# Fitting a nanobody to the strands of Rpo11

A surface made mostly of β-strands offers few deep pockets. Here, small and hydrophobic side chains lie beside charged ones, so a binder has to cover the nonpolar patches without leaving polar groups buried and unpaired. The target is DNA-directed RNA polymerase subunit Rpo11 from a Nitrososphaeria archaeon, and the binder is a nanobody. All structures and changes in binding described here are computed, and none has been checked by measurement.

Target sequence: MKLNVVKERDDYIELIIKDEDQSVLDALSEVLQKMQGVEYAGHALLHPLTGEIRLIVKTKSQEIKAREALLKALEELADITDKLKSYIEAL

Starting nanobody: QVQLQESGGGLVQAGGSLRLSCAASGTISIINYMGWYRQAPGKERELVAGIEDDGSTKYADSVKGRFTISRDNAKNTVYLQMNSLKPEDTAVYYCAVLGFDRSRRYSLKAYWGQGTQVTVSS

The predicted pose of the binder on its target:
Amino acid sequence: MKLNVVKERDDYIELIIKDEDQSVLDALSEVLQKMQGVEYAGHALLHPLTGEIRLIVKTKSQEIKAREALLKALEELADITDKLKSYIEAL
Amino acid sequence: QVQLQESGGGLVQAGGSLRLSCAASGTISIINYMGWYRQAPGKERELVAGIEDDGSTKYADSVKGRFTISRDNAKNTVYLQMNSLKPEDTAVYYCAVLGFDRSRRYSLKAYWGQGTQVTVSS
């Protein structure tokens, strides 16, 4: 995975991500879109041959900063996977 | 729904100029990136030029100094001024737009035009 920051400010972050599966970013985008304080968020494959995916998060900075929203969403995904692992272990 | 309308292609002699334009319309609300790509017969689609919403640009080495990308944010339109055209510039040119579509709960998507033919004769 390779990551470049296109633009960042308190209420906005835009990244270019390479060498990552869109399905991982689908889950991240879903969490972000449901998060309190996030105005819009999404990811898209721009150029199929380069595999460049753009990830964009815009927030209401008075509620949450864009970088904080992204980190919080990543933590929530980690918690979801931990929950599933624990459930499987208890079978 | 989002529509892209490309125009400005055609047949031109080497050394000539063309200006391509591509207008995005419909439910698109925020356009983060616009670009021009081209595909010659038997070749892969390649970046020609791209422009971000803040005006920063990127060009393929083969077109630097000859082509200029610009955008008009009020019209949601991107332009490609192509000067000093060469036969090797012959290709189908595609407009690409990255933006949020308000009809899809502000989902980010990449939109592609149908392409416009540019043919440069020697």
């Amino acid at each position: 995975m390779k990551l470049n920051v296109v633009k960042e400010r308190d209420d906005y972050i835009e990244l270019i991500i390479k060498d990552e599966d869109q399905s991982v970013l689908d889950a991240l985008s879903e969490v972000l879109q449901k998060m309190q304080g996030v105005e819009y968020a999404g990811h898209a494959l721009l150029h199929p041959l380069t595999g460049e995916i753009r990830l964009i998060v815009k927030t209401k900075s008075q509620e949450i900063k864009a970088r904080e929203a992204l980190l919080k969403a990543l933590e929530e995904l980690a918690d979801i996977t931990d929950k599933l692992k624990s459930y499987i272990e208890a079978l | 729904q989002v529509q892209l309308q490309e125009s400005g292609g055609g047949l031109v002699q080497a050394g000539g100029s063309l200006r391509l334009s591509c207008a995005a319309s419909g439910t698109i609300s925020i356009i983060n990136y616009m670009g021009w790509y081209r595909q010659a017969p038997g070749k892969e689609r390649e970046l020609v030029a791209g422009i971000e919403d803040d005006g920063s640009t990127k060009y393929a080495d083969s077109v630097k100094g000859r082509f200029t990308i610009s955008r008009d944010n009020a019209k949601n339109t991107v332009y490609l001024q192509m000067n000093s055209l060469k036969p090797e510039d012959t290709a189908v040119y595609y407009c690409a737009v990255l933006g949020f579509d308000r009809s899809r709960r502000y989902s980010l998507k990449a939109y592609w035009g149908q392409g416009t033919q540019v043919t440069v004769s020697s």

Numbering runs sequentially along each chain, without an antibody numbering scheme. At the start, the binder's CDR3 lies across target Y40 to L46, CDR1 reaches target Y12 and I56, and CDR2 forms salt bridges to target K7 and R54. Each variant mutates the binder and is compared with the running best.

## CDR3 along the target's strand

The first variant combines F100V and A110M. F100 covers target Y40, A41, G42 and I56, while A110 touches target L46. Predicted affinity is higher, and this becomes the running best. V100 keeps only target Y40, M110 reaches target A44 and L46, and the pose shifts. Binder N32 gains a hydrogen bond to target R54 and binder Y37 gains one to the target L46 backbone, though some packing on target R54 and H43 is lost. Redistributing the bulk may let the nanobody settle more comfortably.

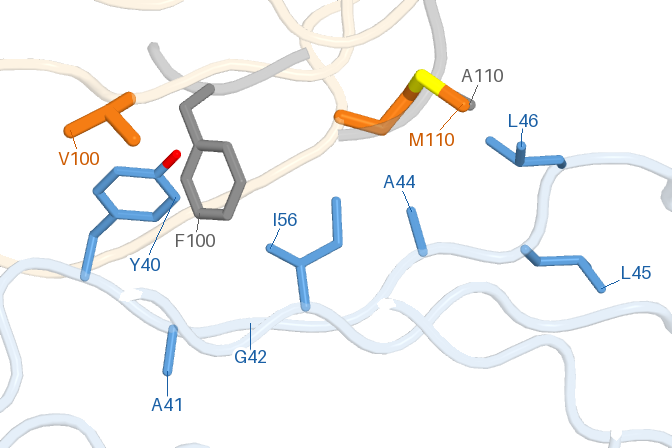
F100V and A110M near target Y40, A44, L46 and I56, with old side chains gray, new ones orange and target residues blue. The close-ups each come from a single predicted structure, whose polar contacts are dashed; a bond that most other predictions lack is treated as absent in the text.

Next come D53S and S107T. In the shifted pose, D53 only grazes target K7, and S107 makes glancing contact with target Q33 and A41. The variant ranks better, so both mutations carry forward. S53 has no stable target contact, whereas T107 packs on and hydrogen-bonds to target Q33. Threonine's methyl may help position its hydroxyl, although removing the charge at 53 could also contribute.

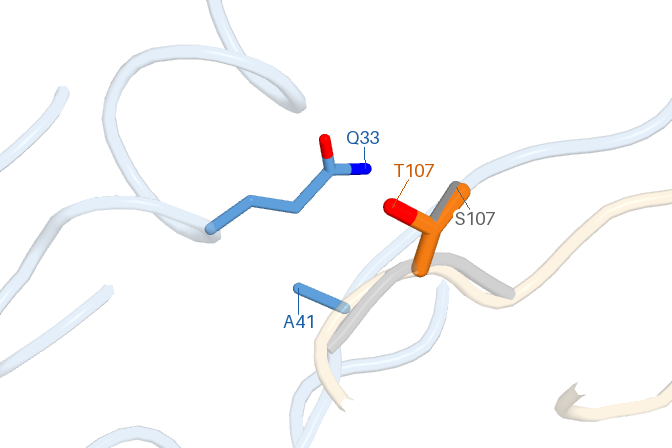
S107T with target Q33 and A41.

V100P is paired with Y106V. V100 rests on target Y40, and Y106 packs on target Q33 while sharing a backbone hydrogen bond with target A41. The predicted effect is strongly negative. No reliable pose emerges, but proline and a β-branched valine both restrict the backbone and may distort CDR3.

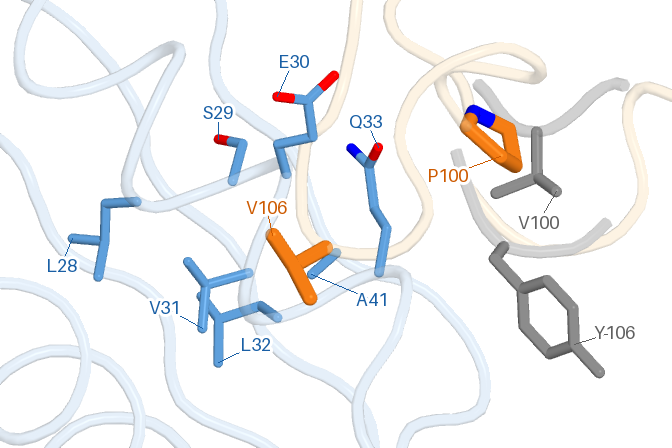
Y106V and V100P, laid onto the earlier pose, near target Q33 and A41.

Y106N and T107S alter the two neighbors that touch target Q33. Predicted affinity is essentially unchanged, and the running best stays. N106 instead hydrogen-bonds to the target E39 backbone and packs on target E39 and Y40, while S107 touches target Q33 without a hydrogen bond. The new contacts may offset the lost ones, suggesting that 106 need not be aromatic.

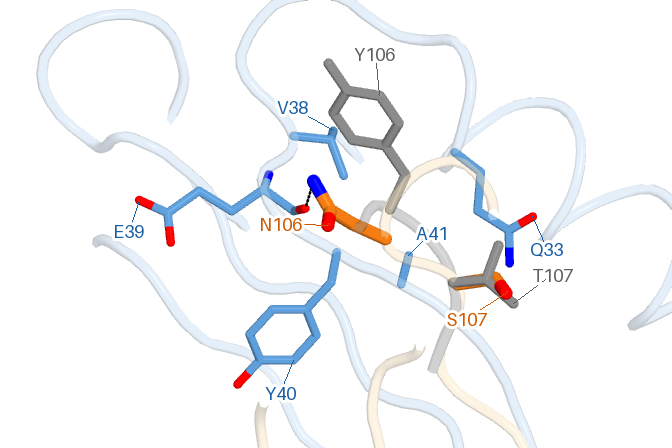
Y106N and T107S with target Q33, E39, Y40 and A41.

## CDR1 and the face of the sheet

Y33F removes the hydroxyl from a ring that lies on target L46, and K58E reverses a charge that pairs with the binder's own E52. The variant ranks about the same and is set aside. F33 still covers target L46, so the hydroxyl seems dispensable. E58 hydrogen-bonds to target H47, and binder N32 trades target R54 and I56 for a hydrogen bond to target E14, with no apparent net gain.

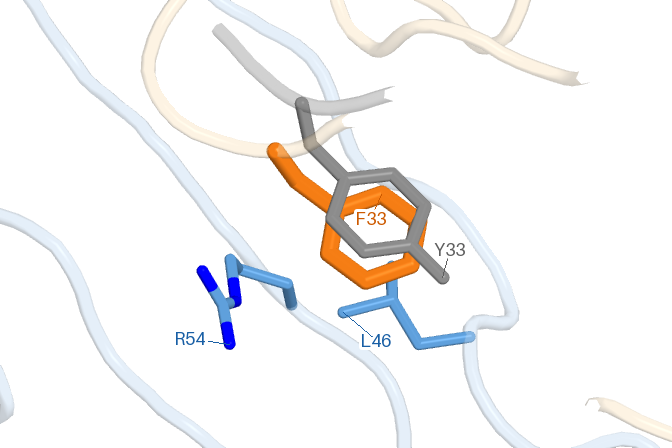
Y33F with target L46 and R54.

In L98F with V100N, the old side chains touch target A44 and Y40, respectively. This pair is expected to reduce affinity. F98 spreads over target G42, H43, A44, R54 and I56, but N100 makes no lasting contact. Broader coverage at 98 may not repay the lost hydrophobic contact at 100, or the ring itself may crowd the interface.

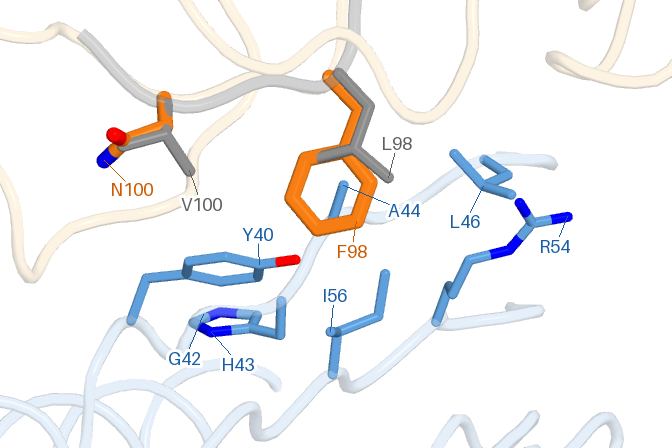
L98F and V100N with target Y40, G42 to A44, R54 and I56.

Y33R and V100L replace the side chains on target L46 and Y40. The variant ranks far worse and yields no dependable pose. Arginine would bring positive charge to a hydrophobic contact near target R54, a plausible penalty, though the longer leucine may also fit poorly.

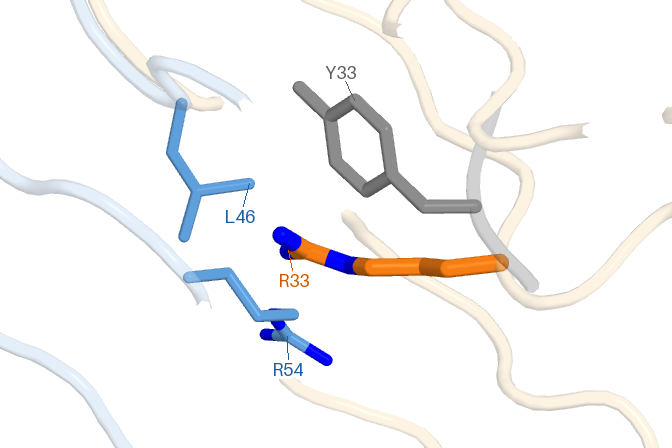
Y33R with target L46 and R54.

N32D is combined with R105L. N32 hydrogen-bonds to target Y12 and R54 and packs on target I56, while R105 only brushes target E39 and Y40. Predicted affinity is lower. L105 remains peripheral. D32 forms a salt bridge with target R54, but loses target Y12 and I56 and sits near the like charge of target E14. A neutral amide probably suits a spot between opposite charges better.

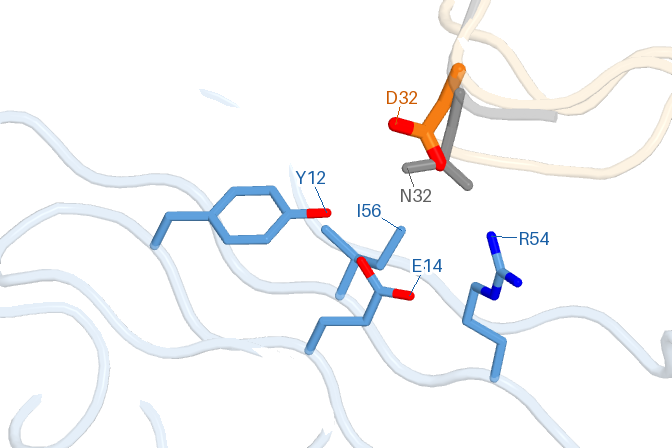
N32D with target Y12, E14, R54 and I56.

Y33G and Y106G remove the rings that lie on target L46 and Q33. The pair is computed to be highly unfavorable. Both packing contacts vanish, although G106 keeps the backbone bond to target A41, and binder N32 lets go of target R54 and I56. Lost packing and more flexible loops are both likely costs.

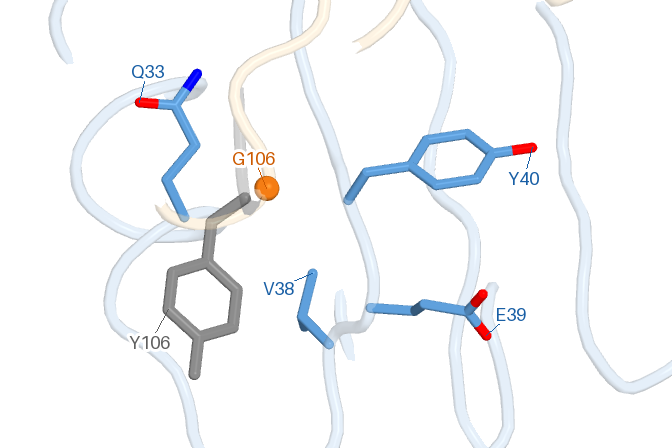
Y106G with target Q33, V38, E39 and Y40.

## The strand edge at target A41

Y106T and L108P change two residues that each form a backbone hydrogen bond with target A41. Y106 also touches target Q33, and L108 packs on target Y40, G42 and I56. Predicted affinity is much lower. P108 keeps the packing and T106 bonds to the target E39 backbone, but both bonds to target A41 are gone. Proline has no backbone NH to donate, which may help break this pairing.

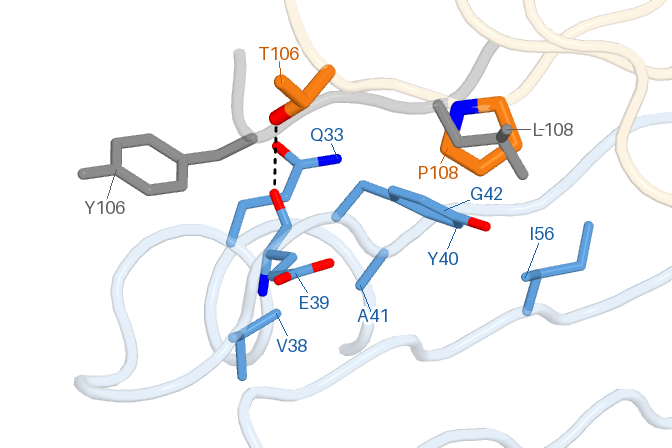
L108P and Y106T with target Q33, E39 to G42 and I56.

N32D returns with L108F, altering the amide between target Y12 and R54 and the leucine over target G42 and I56. This variant ranks far worse. D32 again pairs with target R54 close to target E14. F108 keeps its backbone bond, but binder Y106 loses its own and moves from target Q33 toward target E39 and Y40. The bulkier ring may displace the loop, adding to any cost from the aspartate.

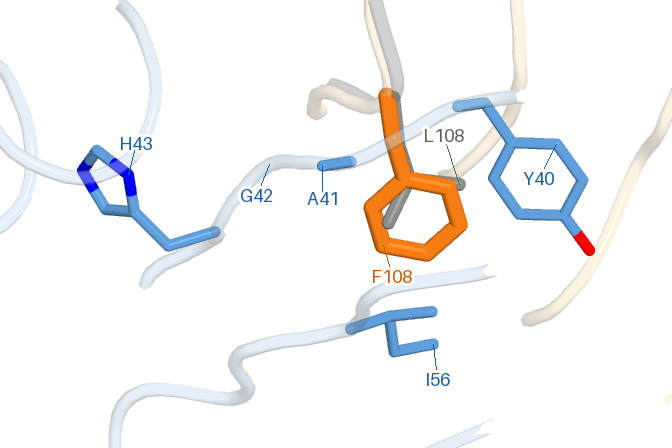
L108F with target Y40 to H43 and I56.

Y106F and L108I are conservative changes to the residues on target Q33 and on target Y40, G42 and I56. The predicted effect is strongly negative. Both keep their packing and their backbone bonds to target A41, so local contacts do not explain the size of the drop. Binder N32 does lose target R54 and I56, but that also happened in the neutral Y33F and K58E variant.

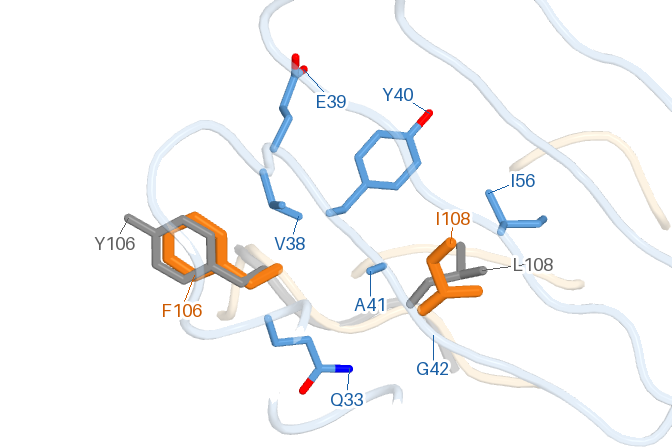
L108I and Y106F with target Q33, E39 to G42 and I56.

## The loops around target L46 and R54

Y33F now comes with G99A. Y33 lies on target L46, and G99 has no regular contact with the target. The pair is expected to enhance affinity and becomes the running best. F33 stays on target L46, A99 likewise makes no lasting contact, and binder L108 leaves target Y40. The contacts offer no clear explanation. Alanine may steady CDR3 by limiting backbone freedom, but it is never tested alone.

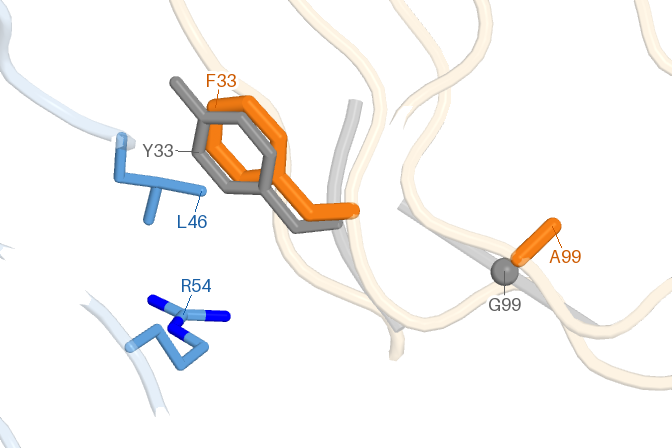
Y33F and G99A with target L46 and R54.

E52V is paired with Y106T. E52 forms a salt bridge with target R54, and Y106 now packs on target Q33 and E39 alongside its backbone bond to target A41. Predicted affinity falls sharply. T106 preserves those contacts and adds a hydrogen bond to the target Q33 backbone. V52 loses touch with the target, and binder N32 also releases target R54. Depriving that arginine of both partners is a likely cause, though the threonine may share responsibility.

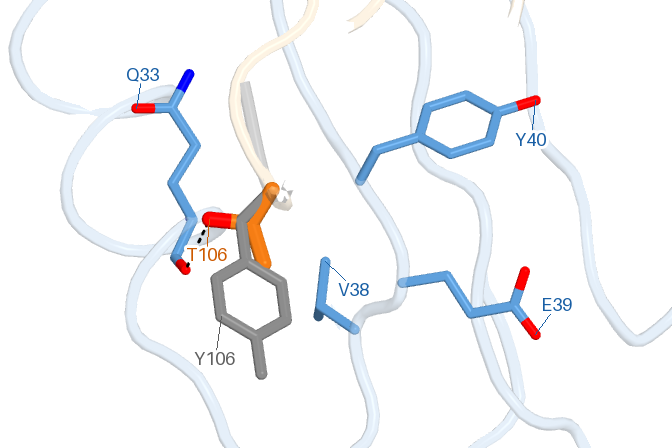
Y106T with target Q33, V38, E39 and Y40.

E52R and L108I change the salt-bridge partner of target R54 and the leucine on target G42 and I56. The variant ranks far worse, and its pose cannot be trusted. Repulsion between the two arginines is plausible, but L108I also appeared in an earlier steep drop.

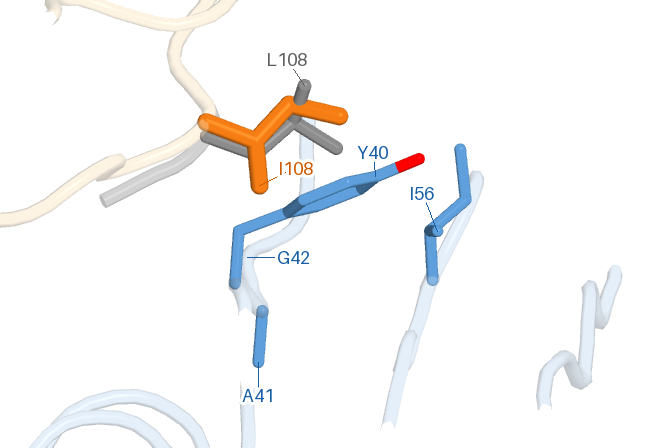
L108I, laid onto the earlier pose, with target Y40, A41, G42 and I56.

## CDR3 between target Q33 and I56

Y106Q and L108T put polar side chains in place of the ring on target Q33 and E39 and the leucine on target G42 and I56. The combination is computed to be very unfavorable, with no convincing pose. Threonine may be too short and polar to cover the hydrophobic patch, and glutamine's share is unknown.

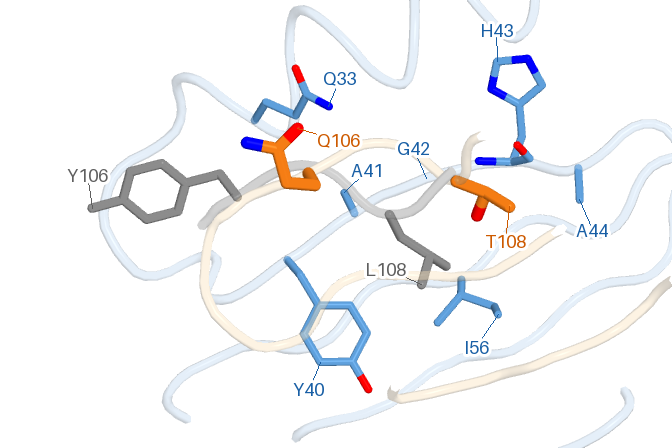
L108T and Y106Q with target Q33, Y40, A41, G42 and I56.

Y106E and L108F replace the same two residues, both backbone partners of target A41. Predicted affinity is far lower. The backbone bonds survive, but E106 loses target E39, and F108 trades target G42 for target Y40 and A41. Binder T107 also leaves target Q33, and binder N32 loses its bond to target Y12. An acid near target E39 and a larger ring at 108 may together unsettle the fit.

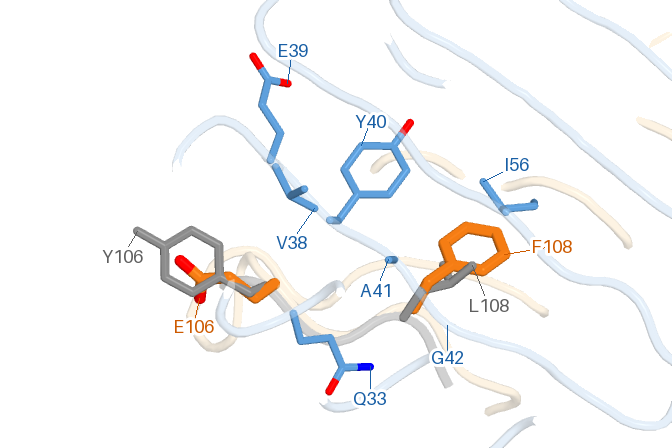
L108F and Y106E with target Q33, E39 to G42 and I56.

## What this target wants

The overall best design carries Y33F, D53S, G99A, F100V, S107T and A110M. It ranks far better than the start, and its interface is modelled with confidence.

Final nanobody: QVQLQESGGGLVQAGGSLRLSCAASGTISIINFMGWYRQAPGKERELVAGIESDGSTKYADSVKGRFTISRDNAKNTVYLQMNSLKPEDTAVYYCAVLAVDRSRRYTLKMYWGQGTQVTVSS

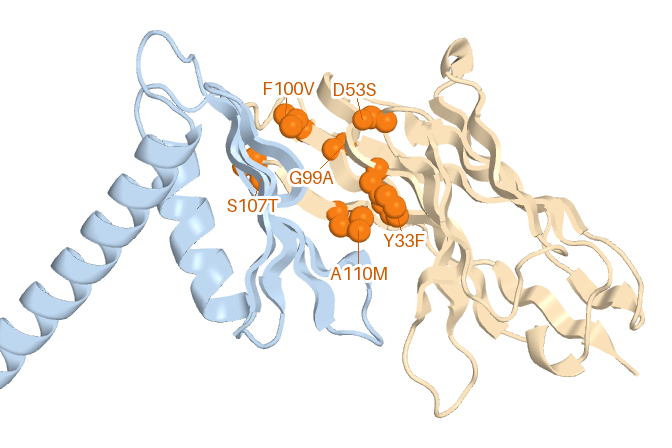
The final complex, with the target pale blue, the binder pale orange and side chains that differ from the start as orange spheres.

The predictions favor a CDR3 that pairs with the target A41 backbone through binder positions 106 and 108. Leucine is preferred at 108, over target G42 and I56: every variant replacing it ranks far worse, though each also carries a second mutation. Tyrosine serves well at 106, with asparagine tolerated in one pairing, and threonine at 107 suits target Q33.

Hydrophobic cover comes from binder V100 on target Y40, L98 and M110 on target A44, and an aromatic ring at 33 on target L46, with A99 a possible brace for the loop. The binder's framework adds Y37 against target L46 and P48. At the charged rim, the predictions favor glutamate at binder 52 for target R54 and neutral asparagine at 32 between target Y12 and R54.

They argue against proline or glycine at the contact positions tested, positive charge near target R54, an acid beside target E14 or E39, and polar side chains on the hydrophobic patches. Similar contacts can accompany very different predicted affinities, so even a conservative mutation needs its own evaluation.